# Designing a nanobody against a Donghicola response regulatory domain-containing protein

Target, a response regulatory domain-containing protein from Donghicola: MRVALIEDDDLHAEVVGRWMARESRVVFKRFHSATEFLDSLTSNDSDLPDVVFVDYHLGESTGAEFVTKIRGMTDARSDIGIVLFSGVDIVEFSEILEGLDVDGFLLKDDLSRERLTMVAGLAVQSSHRRQELSELKGR

Starting nanobody, numbered sequentially rather than by an antibody scheme: QVQLQESGGGLVQAGGSLRLSCAVSGISVSEAISYWYRQAPGKQRELVAIIARDGDIDYADSAKGRFTISRDNTKNTVYLQMDNLKPEDTAVYYCNAQRRSTRYWGQGTQVTVSS

Modelled complex:
């Protein structure tokens, strides 16, 4: 499973990377910004991630803007799994999620090795269902 | 005001043991993710151990089998038991707590392991 993380906090990224790589057969890559991640996709690299974890707060922009940009693409990139990270409480986070086409979410306070693995797996399943629907519509 | 105070550091011979404590005030350790980091002179700060809110625990490879993180919610304290210490474990050890995306750091405690 190929996992990407968009996170500007080096300490948080190190923890996520350790858990993703140690407990499962995961290829993990960290990006410091949404721009760095998006640039990696425009190189025609066949190594699309199965899931990307993105912090909702990306400095002056939000993870919501990133989700909208990915889902607006017209090729396989629009179907990648997306999980949002947030430090806000569950009520506020639920309201944010109502308008976004994401495959999962994780509160930063609930971070653990088991929850990372579970959310990643569910997001990949959600992405596969999206890919199947896209193929049916594109016939 | 959140404060973290490390204690229990010192000089110990190789093969010895130390127990570090991190006394926390201002937040409950049961509501935070707690970490131990260390930094040797001239090196980058590195993770040693994690205890999640739900009690899930992980260790750096260098600490596995020798170090034990634990938490006492009644005393609002996080511990690091360090056994079979080696000279390469010499560092300043920091506790860190994370709650609602805010990180709180202690001032650190020196651990020195002589050969």
């Amino acid at each position: 499973m190929r996992v990407a993380l968009i996170e500007d906090d080096d300490l948080h990224a190190e923890v996520v990377g350790r858990w993703m790589a140690r407990e499962s057969r995961v290829v993990f890559k960290r990006f410091h910004s949404a721009t760095e991640f998006l640039d990696s996709l425009t190189s025609n690299d066949s190594d699309l991630p199965d899931v990307v974890f993105v912090d909702y707060h990306l400095g002056e922009s939000t993870g919501a803007e990133f989700v909208t940009k990915i889902r607006g693409m017209t090729d396989a990139r629009s179907d990648i799994g997306i999980v949002l990270f947030s430090g806000v409480d569950i009520v506020e986070f639920s309201e944010i999620l109502e308008g976004l086409d994401v495959d999962g979410f994780l509160l930063k306070d609930d971070l653990s090795r088991e929850r990372l693995t579970m959310v990643a797996g569910l997001a990949v399943q959600s992405s596969h269902r999206r890919q199947e629907l896209s193929e049916l519509k594109g016939r | 005001q959140v404060q973290l105070q490390e204690s229990g550091g010192g000089l110990v011979q190789a093969g010895g043991s130390l127990r570090l404590s991190c006394a926390v005030s201002g937040i409950s350790v049961s509501e935070a993710i707690s970490y131990w980091y260390r930094q040797a002179p001239g090196k980058q700060r590195e993770l040693v151990a994690i205890i999640a809110r739900d009690g899930d625990i992980d260790y750096a490879d260098s600490a596995k089998g020798r170090f034990t993180i634990s938490r006492d919610n009644t005393k609002n304290t996080v511990y690091l038991q360090m056994d079979n210490l080696k000279p390469e474990d010499t560092a300043v050890y920091y506790c860190n707590a994370q709650r609602r995306s805010t990180r709180y750091w202690g001032q650190g405690t020196q651990v020195t392991v002589s050969s």

All structures and outcomes here are computed, so each verdict describes a predicted interface that no experiment has tested.

## 1. Position 101

Q: What comes of swapping serine 101 to glycine in the nanobody's CDR3?

A: The candidate scores level with the start, which stays the running best. Ser101 only grazes the target's Gly87 and Lys108. Glycine makes a backbone-to-backbone hydrogen bond with Gly87, to no clear benefit.

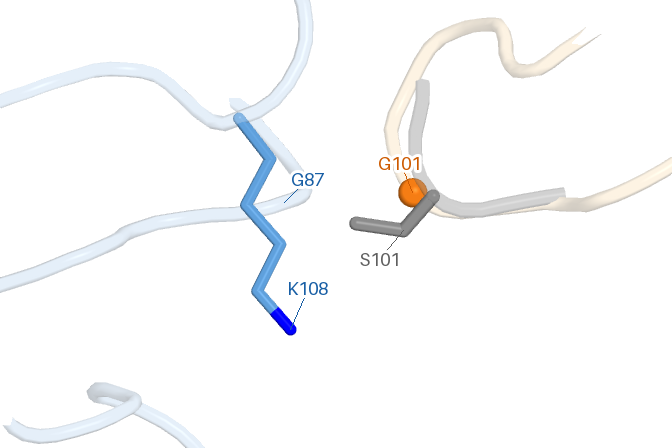
Serine 101 to glycine near target Gly87 and Lys108, with the old side chain gray, the new orange and target residues blue. Dashes in these pictures mark polar contacts in a single prediction; some don't hold up in repeat predictions, and the text doesn't count them.

## 2. Position 103

Q: How does arginine 103 to glycine, also in CDR3, fare?

A: It scores below the running best and is dropped. Arg103 forms a salt bridge with target Asp9 and rests against Leu11, whereas glycine holds no lasting contact. CDR2 contacts also shift, but the lost side-chain packing is a plausible cause.

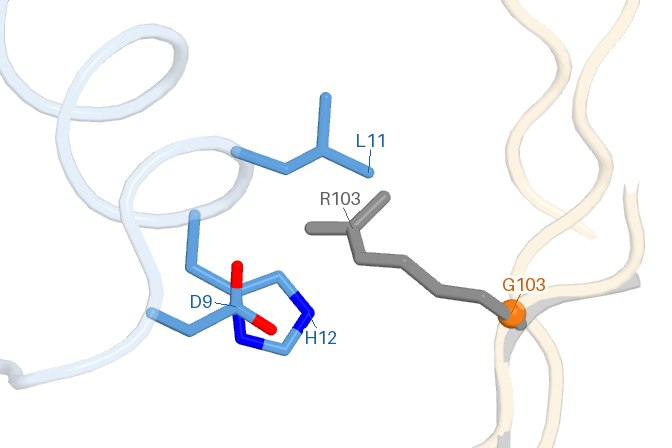
Arginine 103 to glycine, with target Asp9, Leu11 and His12.

## 3. Position 58

Q: What happens with aspartate 58 to phenylalanine in CDR2?

A: The prediction puts it far behind, with no reliable binding pose. Asp58 hydrogen-bonds to target Trp19 and pairs with Arg22. A bulky, nonpolar ring probably suits this polar spot poorly.

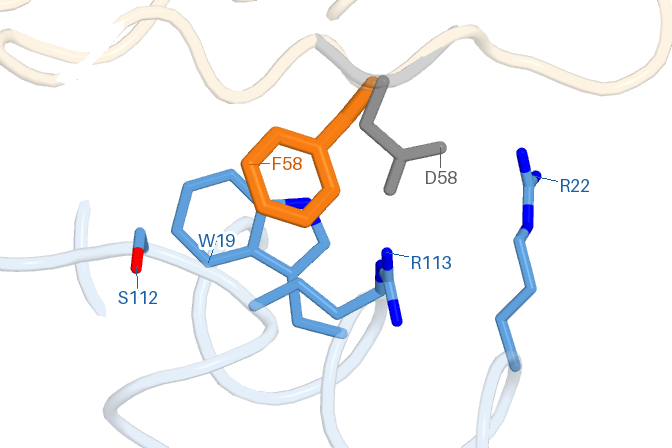
Aspartate 58 to phenylalanine, with target Trp19 and Arg22.

## 4. Positions 52 and 56

Q: How do alanine 52 to histidine and aspartate 56 to phenylalanine do together in CDR2?

A: The pair scores far below the running best, and its placement is uncertain. Both original residues lie against target Ser112, and Asp56 hydrogen-bonds to the Arg113 backbone. Two rings may crowd this patch, though neither can be blamed individually.

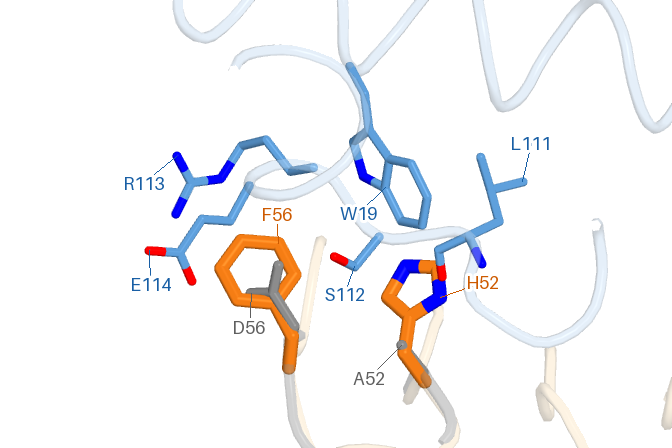
Alanine 52 to histidine and aspartate 56 to phenylalanine, near target Ser112 and Arg113.

## 5. Position 56

Q: What about aspartate 56 to tyrosine alone?

A: This candidate comes out far behind, without a dependable pose. A ring at 56 is enough to unsettle the model, perhaps because it cannot reach the target's Arg113 backbone as a compact carboxylate does.

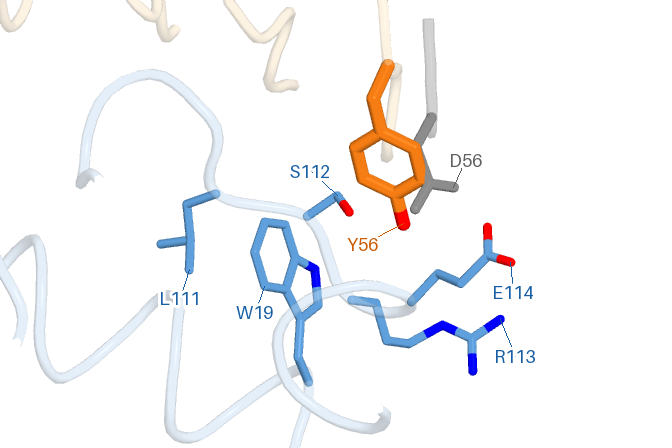
Aspartate 56 to tyrosine, with target Ser112, Arg113 and Glu114.

## 6. Position 101

Q: Where does serine 101 to phenylalanine land?

A: It lands far below the running best, and the model cannot dock it convincingly. Serine's light contact with target Gly87 and Lys108 evidently does not mean there is room for a ring.

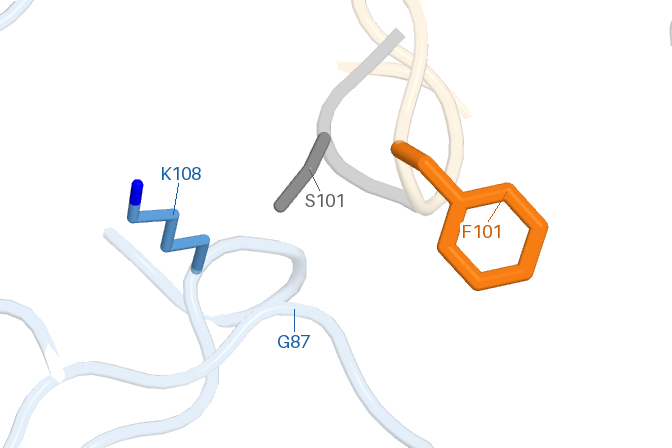
Serine 101 to phenylalanine, beside target Gly87 and Lys108.

## 7. Position 56

Q: What does aspartate 56 to glutamate do?

A: It scores about even, so the start remains the running best. The longer acid adds hydrogen bonds to target Ser112 and the Glu114 backbone, plus a salt bridge with Arg113. It also approaches Glu114's negative charge, which may offset those gains.

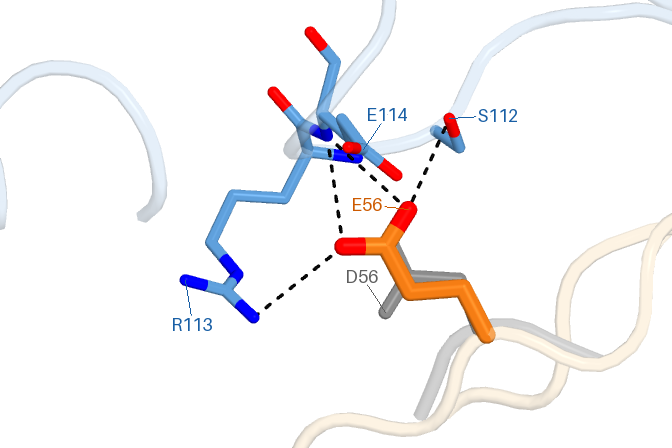
Aspartate 56 to glutamate, with target Ser112, Arg113 and Glu114.

## 8. Positions 50 and 56

Q: What follows from isoleucine 50 to valine with aspartate 56 to tyrosine, both in CDR2?

A: The candidate falls far behind in the prediction and finds no trustworthy pose. Ile50 had packed against target Val15 and Trp19. Since Tyr56 does comparable damage alone, valine's own effect is unknown.

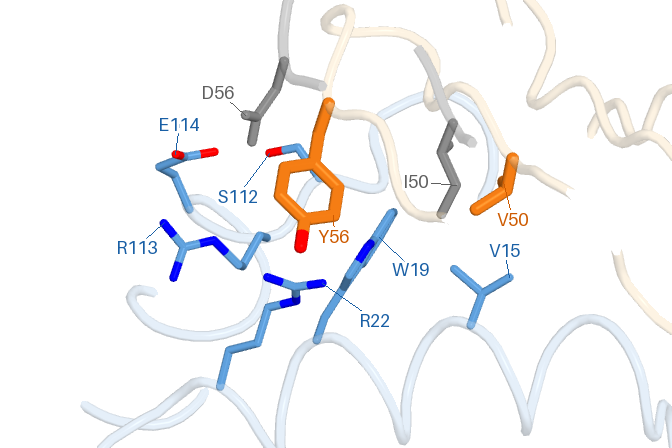
Isoleucine 50 to valine and aspartate 56 to tyrosine, with target Val15, Trp19 and Arg113.

## 9. Positions 56 and 101

Q: How does aspartate 56 to glutamate fare alongside serine 101 to aspartate?

A: The combination scores above the running best, and both swaps carry forward. Glu56 again bonds with target Ser112, Arg113 and Glu114. Asp101 packs against Gly87 and forms a salt bridge with Lys108, despite nearing the target's acidic Asp55. The nanobody's Arg99 also pairs with target Asp109. Glu56 alone made no difference, which suggests that Asp101 or the pairing helps here.

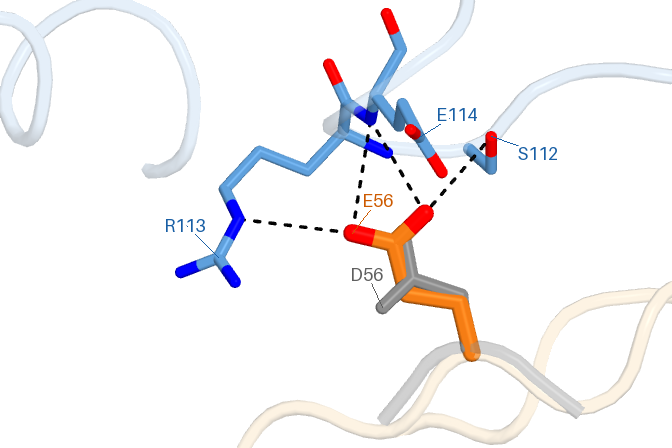
Aspartate 56 to glutamate, beside target Ser112, Arg113 and Glu114.

## 10. Positions 50 and 54

Q: What is the result of isoleucine 50 to tyrosine with aspartate 54 to glutamate in CDR2?

A: The score drops far below the running best, with no credible pose. Tyrosine may be too large for Ile50's place against target Val15 and Trp19, or lengthening Asp54 may disturb its salt bridge with Arg115. The two cannot be separated.

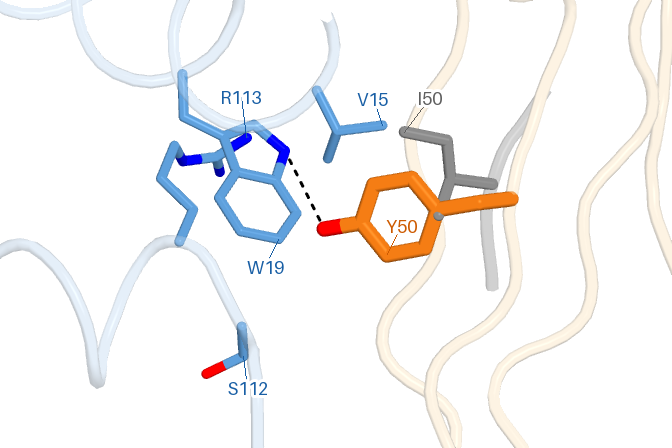
Isoleucine 50 to tyrosine, with target Val15 and Trp19.

## 11. Position 103

Q: How does arginine 103 to histidine compare?

A: It comes out ahead in the prediction and becomes the running best. Histidine gives up the salt bridge to target Asp9 but still packs against Leu11. Given glycine's result, covering Leu11 seems to matter more than charge, although the contacts do not explain why histidine beats arginine.

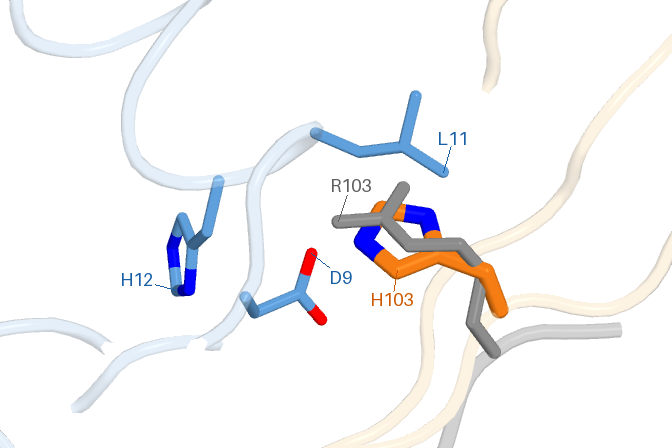
Arginine 103 to histidine, with target Asp9, Leu11 and His12.

## 12. Positions 31 and 100

Q: What about glutamate 31 to histidine in CDR1 with arginine 100 to serine in CDR3?

A: This pair scores below the running best and is set aside. Position 31 loses a faint contact with target Asp109. Ser100 keeps the backbone hydrogen bond to Asp109 and adds a bond to the Gly87 backbone, but lacks arginine's salt bridge with Asp89. That loss may matter, though neither swap is tested alone.

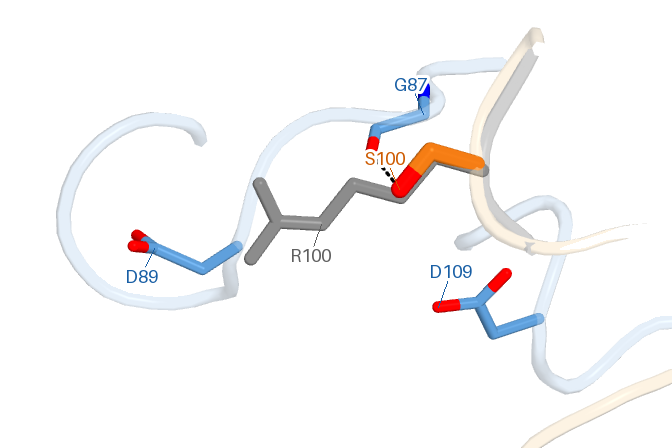
Arginine 100 to serine, with target Gly87, Asp89 and Asp109.

## 13. Positions 54 and 58

Q: How do aspartate 54 to isoleucine and aspartate 58 to glutamine perform?

A: They come out far behind, leaving the pose unresolved. In the running best, Asp54 pairs with target Arg115, while Asp58 pairs with Arg18 and Arg22 and hydrogen-bonds to Trp19. A greasy residue at 54, extra length at 58 or losing both charges together could be responsible.

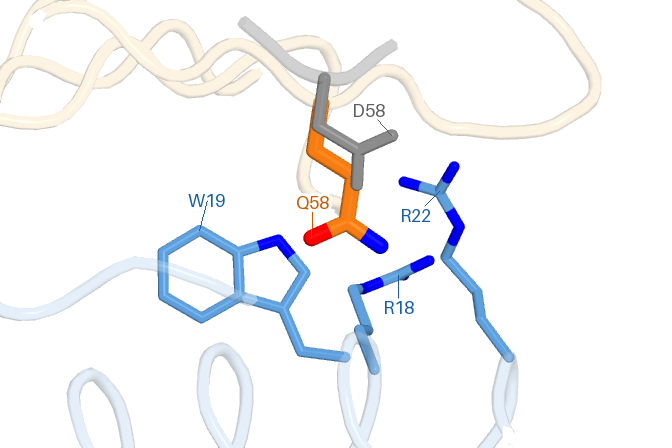
Aspartate 58 to glutamine, with target Arg18, Trp19 and Arg22.

## 14. Position 52

Q: What does alanine 52 to serine bring?

A: The score is essentially unchanged, and alanine stays. Ala52 just brushes target Leu111 and Ser112. Serine hydrogen-bonds to the Leu111 backbone and packs against Ser112, but burying a hydroxyl may cost about what the bond returns.

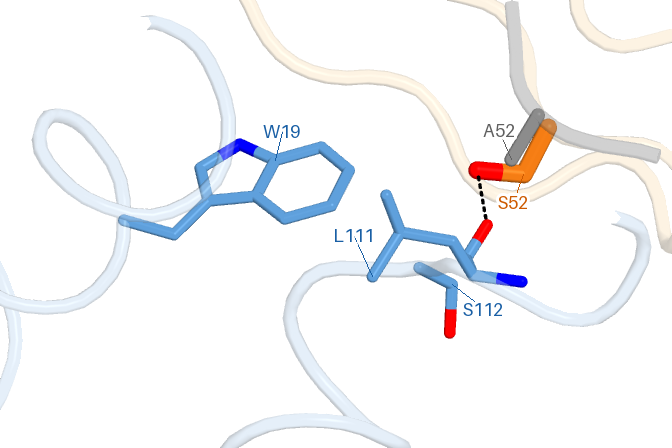
Alanine 52 to serine, with target Trp19, Leu111 and Ser112.

## 15. Position 58

Q: Where does aspartate 58 to glutamate place?

A: It places behind the running best in the prediction. Glutamate keeps the salt bridge with target Arg22 but loses the one with Arg18 and the hydrogen bond to Trp19. The nanobody's Ile50 and Asp54 also lose contacts. With charge unchanged, the extra length is the likely problem.

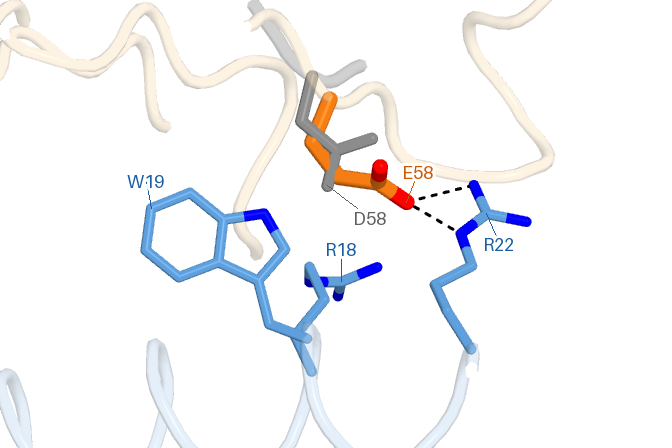
Aspartate 58 to glutamate, with target Arg18, Trp19 and Arg22.

## 16. Position 35

Q: What happens with tyrosine 35 to proline in CDR1?

A: The candidate scores on a par with the running best and is not kept. Proline loses tyrosine's packing against target Val15. Other contacts shift both ways, and new ones, such as nanobody Leu47 against target Glu14, may compensate.

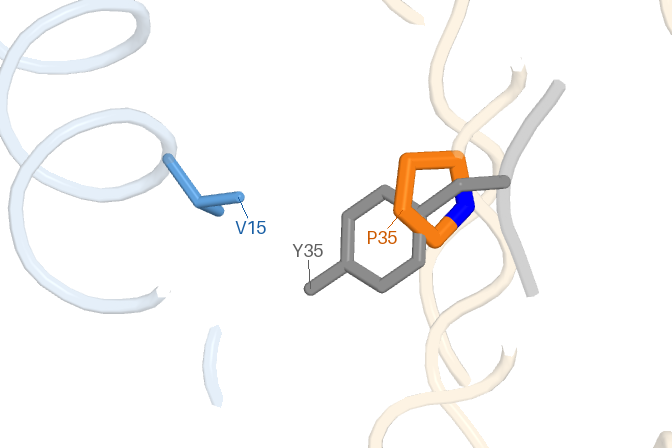
Tyrosine 35 to proline, with target Val15.

## 17. Position 101

Q: What is the effect of swapping aspartate 101 to serine, its starting residue?

A: The prediction is a tie, so Asp101 stays. Serine gives up the salt bridge with target Lys108 but also escapes repulsion from Asp55. These may cancel, which cautions against crediting Asp101 alone for the gain in candidate 9.

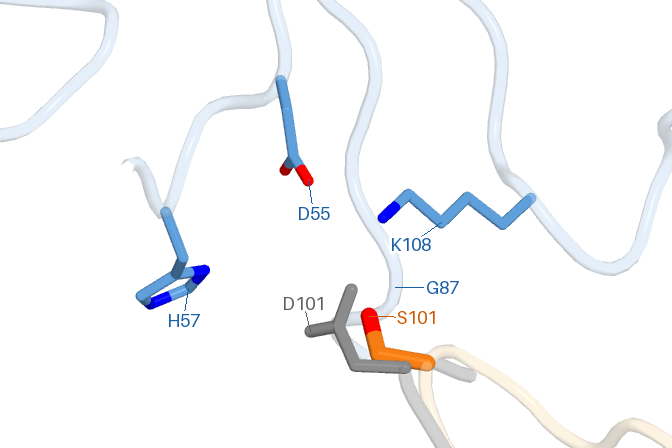
Aspartate 101 to serine, with target Asp55, Gly87 and Lys108.

## 18. Position 58

Q: How does aspartate 58 to asparagine fare?

A: It scores above the running best and is kept. Asparagine trades the salt bridges for hydrogen bonds to target Arg18's side chain and backbone, and packs against Arg18 and Trp19. The nanobody's framework Leu47 gains contacts with Glu14 and Arg18, Asp54 moves from Arg115 to Ser112, and Ile50 leaves Val15. The amide keeps aspartate's length and can donate as well as accept hydrogen bonds, which probably suits this helix.

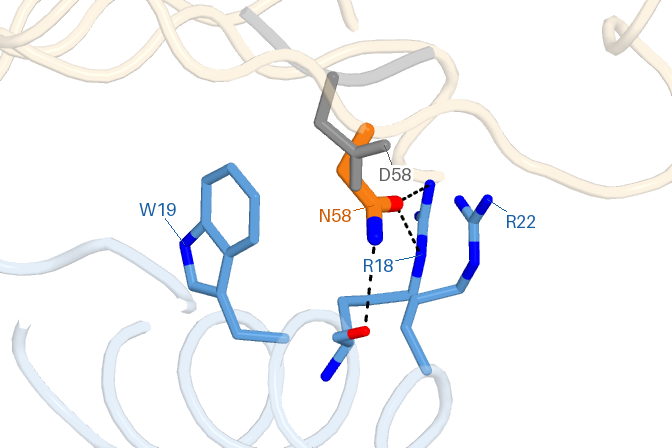
Aspartate 58 to asparagine, with target Arg18, Trp19 and Arg22.

## What this target wants

The best design overall: QVQLQESGGGLVQAGGSLRLSCAVSGISVSEAISYWYRQAPGKQRELVAIIARDGEINYADSAKGRFTISRDNTKNTVYLQMDNLKPEDTAVYYCNAQRRDTHYWGQGTQVTVSS

It carries Glu56, Asn58, Asp101 and His103, scores far above the start, and has a confidently predicted interface.

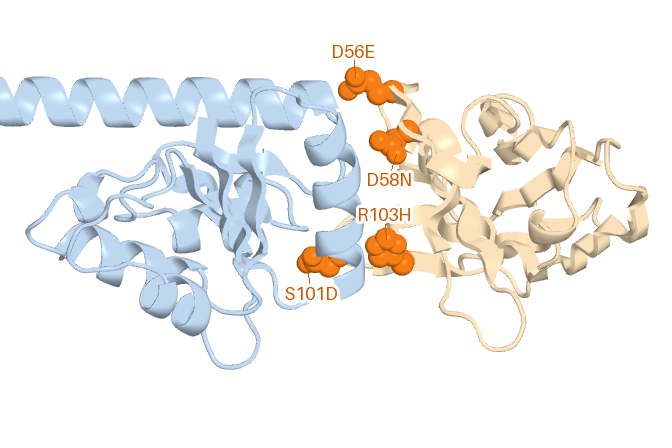
The final complex, with the target pale blue, the nanobody pale orange and side chains that differ from the start as orange spheres.

Along the target helix from Leu11 to Arg22, the predictions favor a short polar residue at nanobody position 58, with asparagine ahead of aspartate. They also favor a side chain at 103 that covers Leu11, best of all histidine, which in the final model hydrogen-bonds to His12 too. Framework Tyr37 and Trp105 share the Leu11 contact and Ile50 meets Trp19, though none is tested alone.

Near target Ser112 and Arg113, the models favor either acid at 56 and accept alanine or serine at 52. Position 101 tolerates glycine, serine or aspartate. The nanobody's Arg53, Arg99 and Arg100 engage the acidic loop at Asp109 and Asp110, although their individual value is unproven.

The predictions argue against aromatic rings at 56, 58 and 101, a longer acid at 58, and removing the side chain at 103. Overall, they reward fitting size and hydrogen-bond geometry more consistently than extra salt bridges.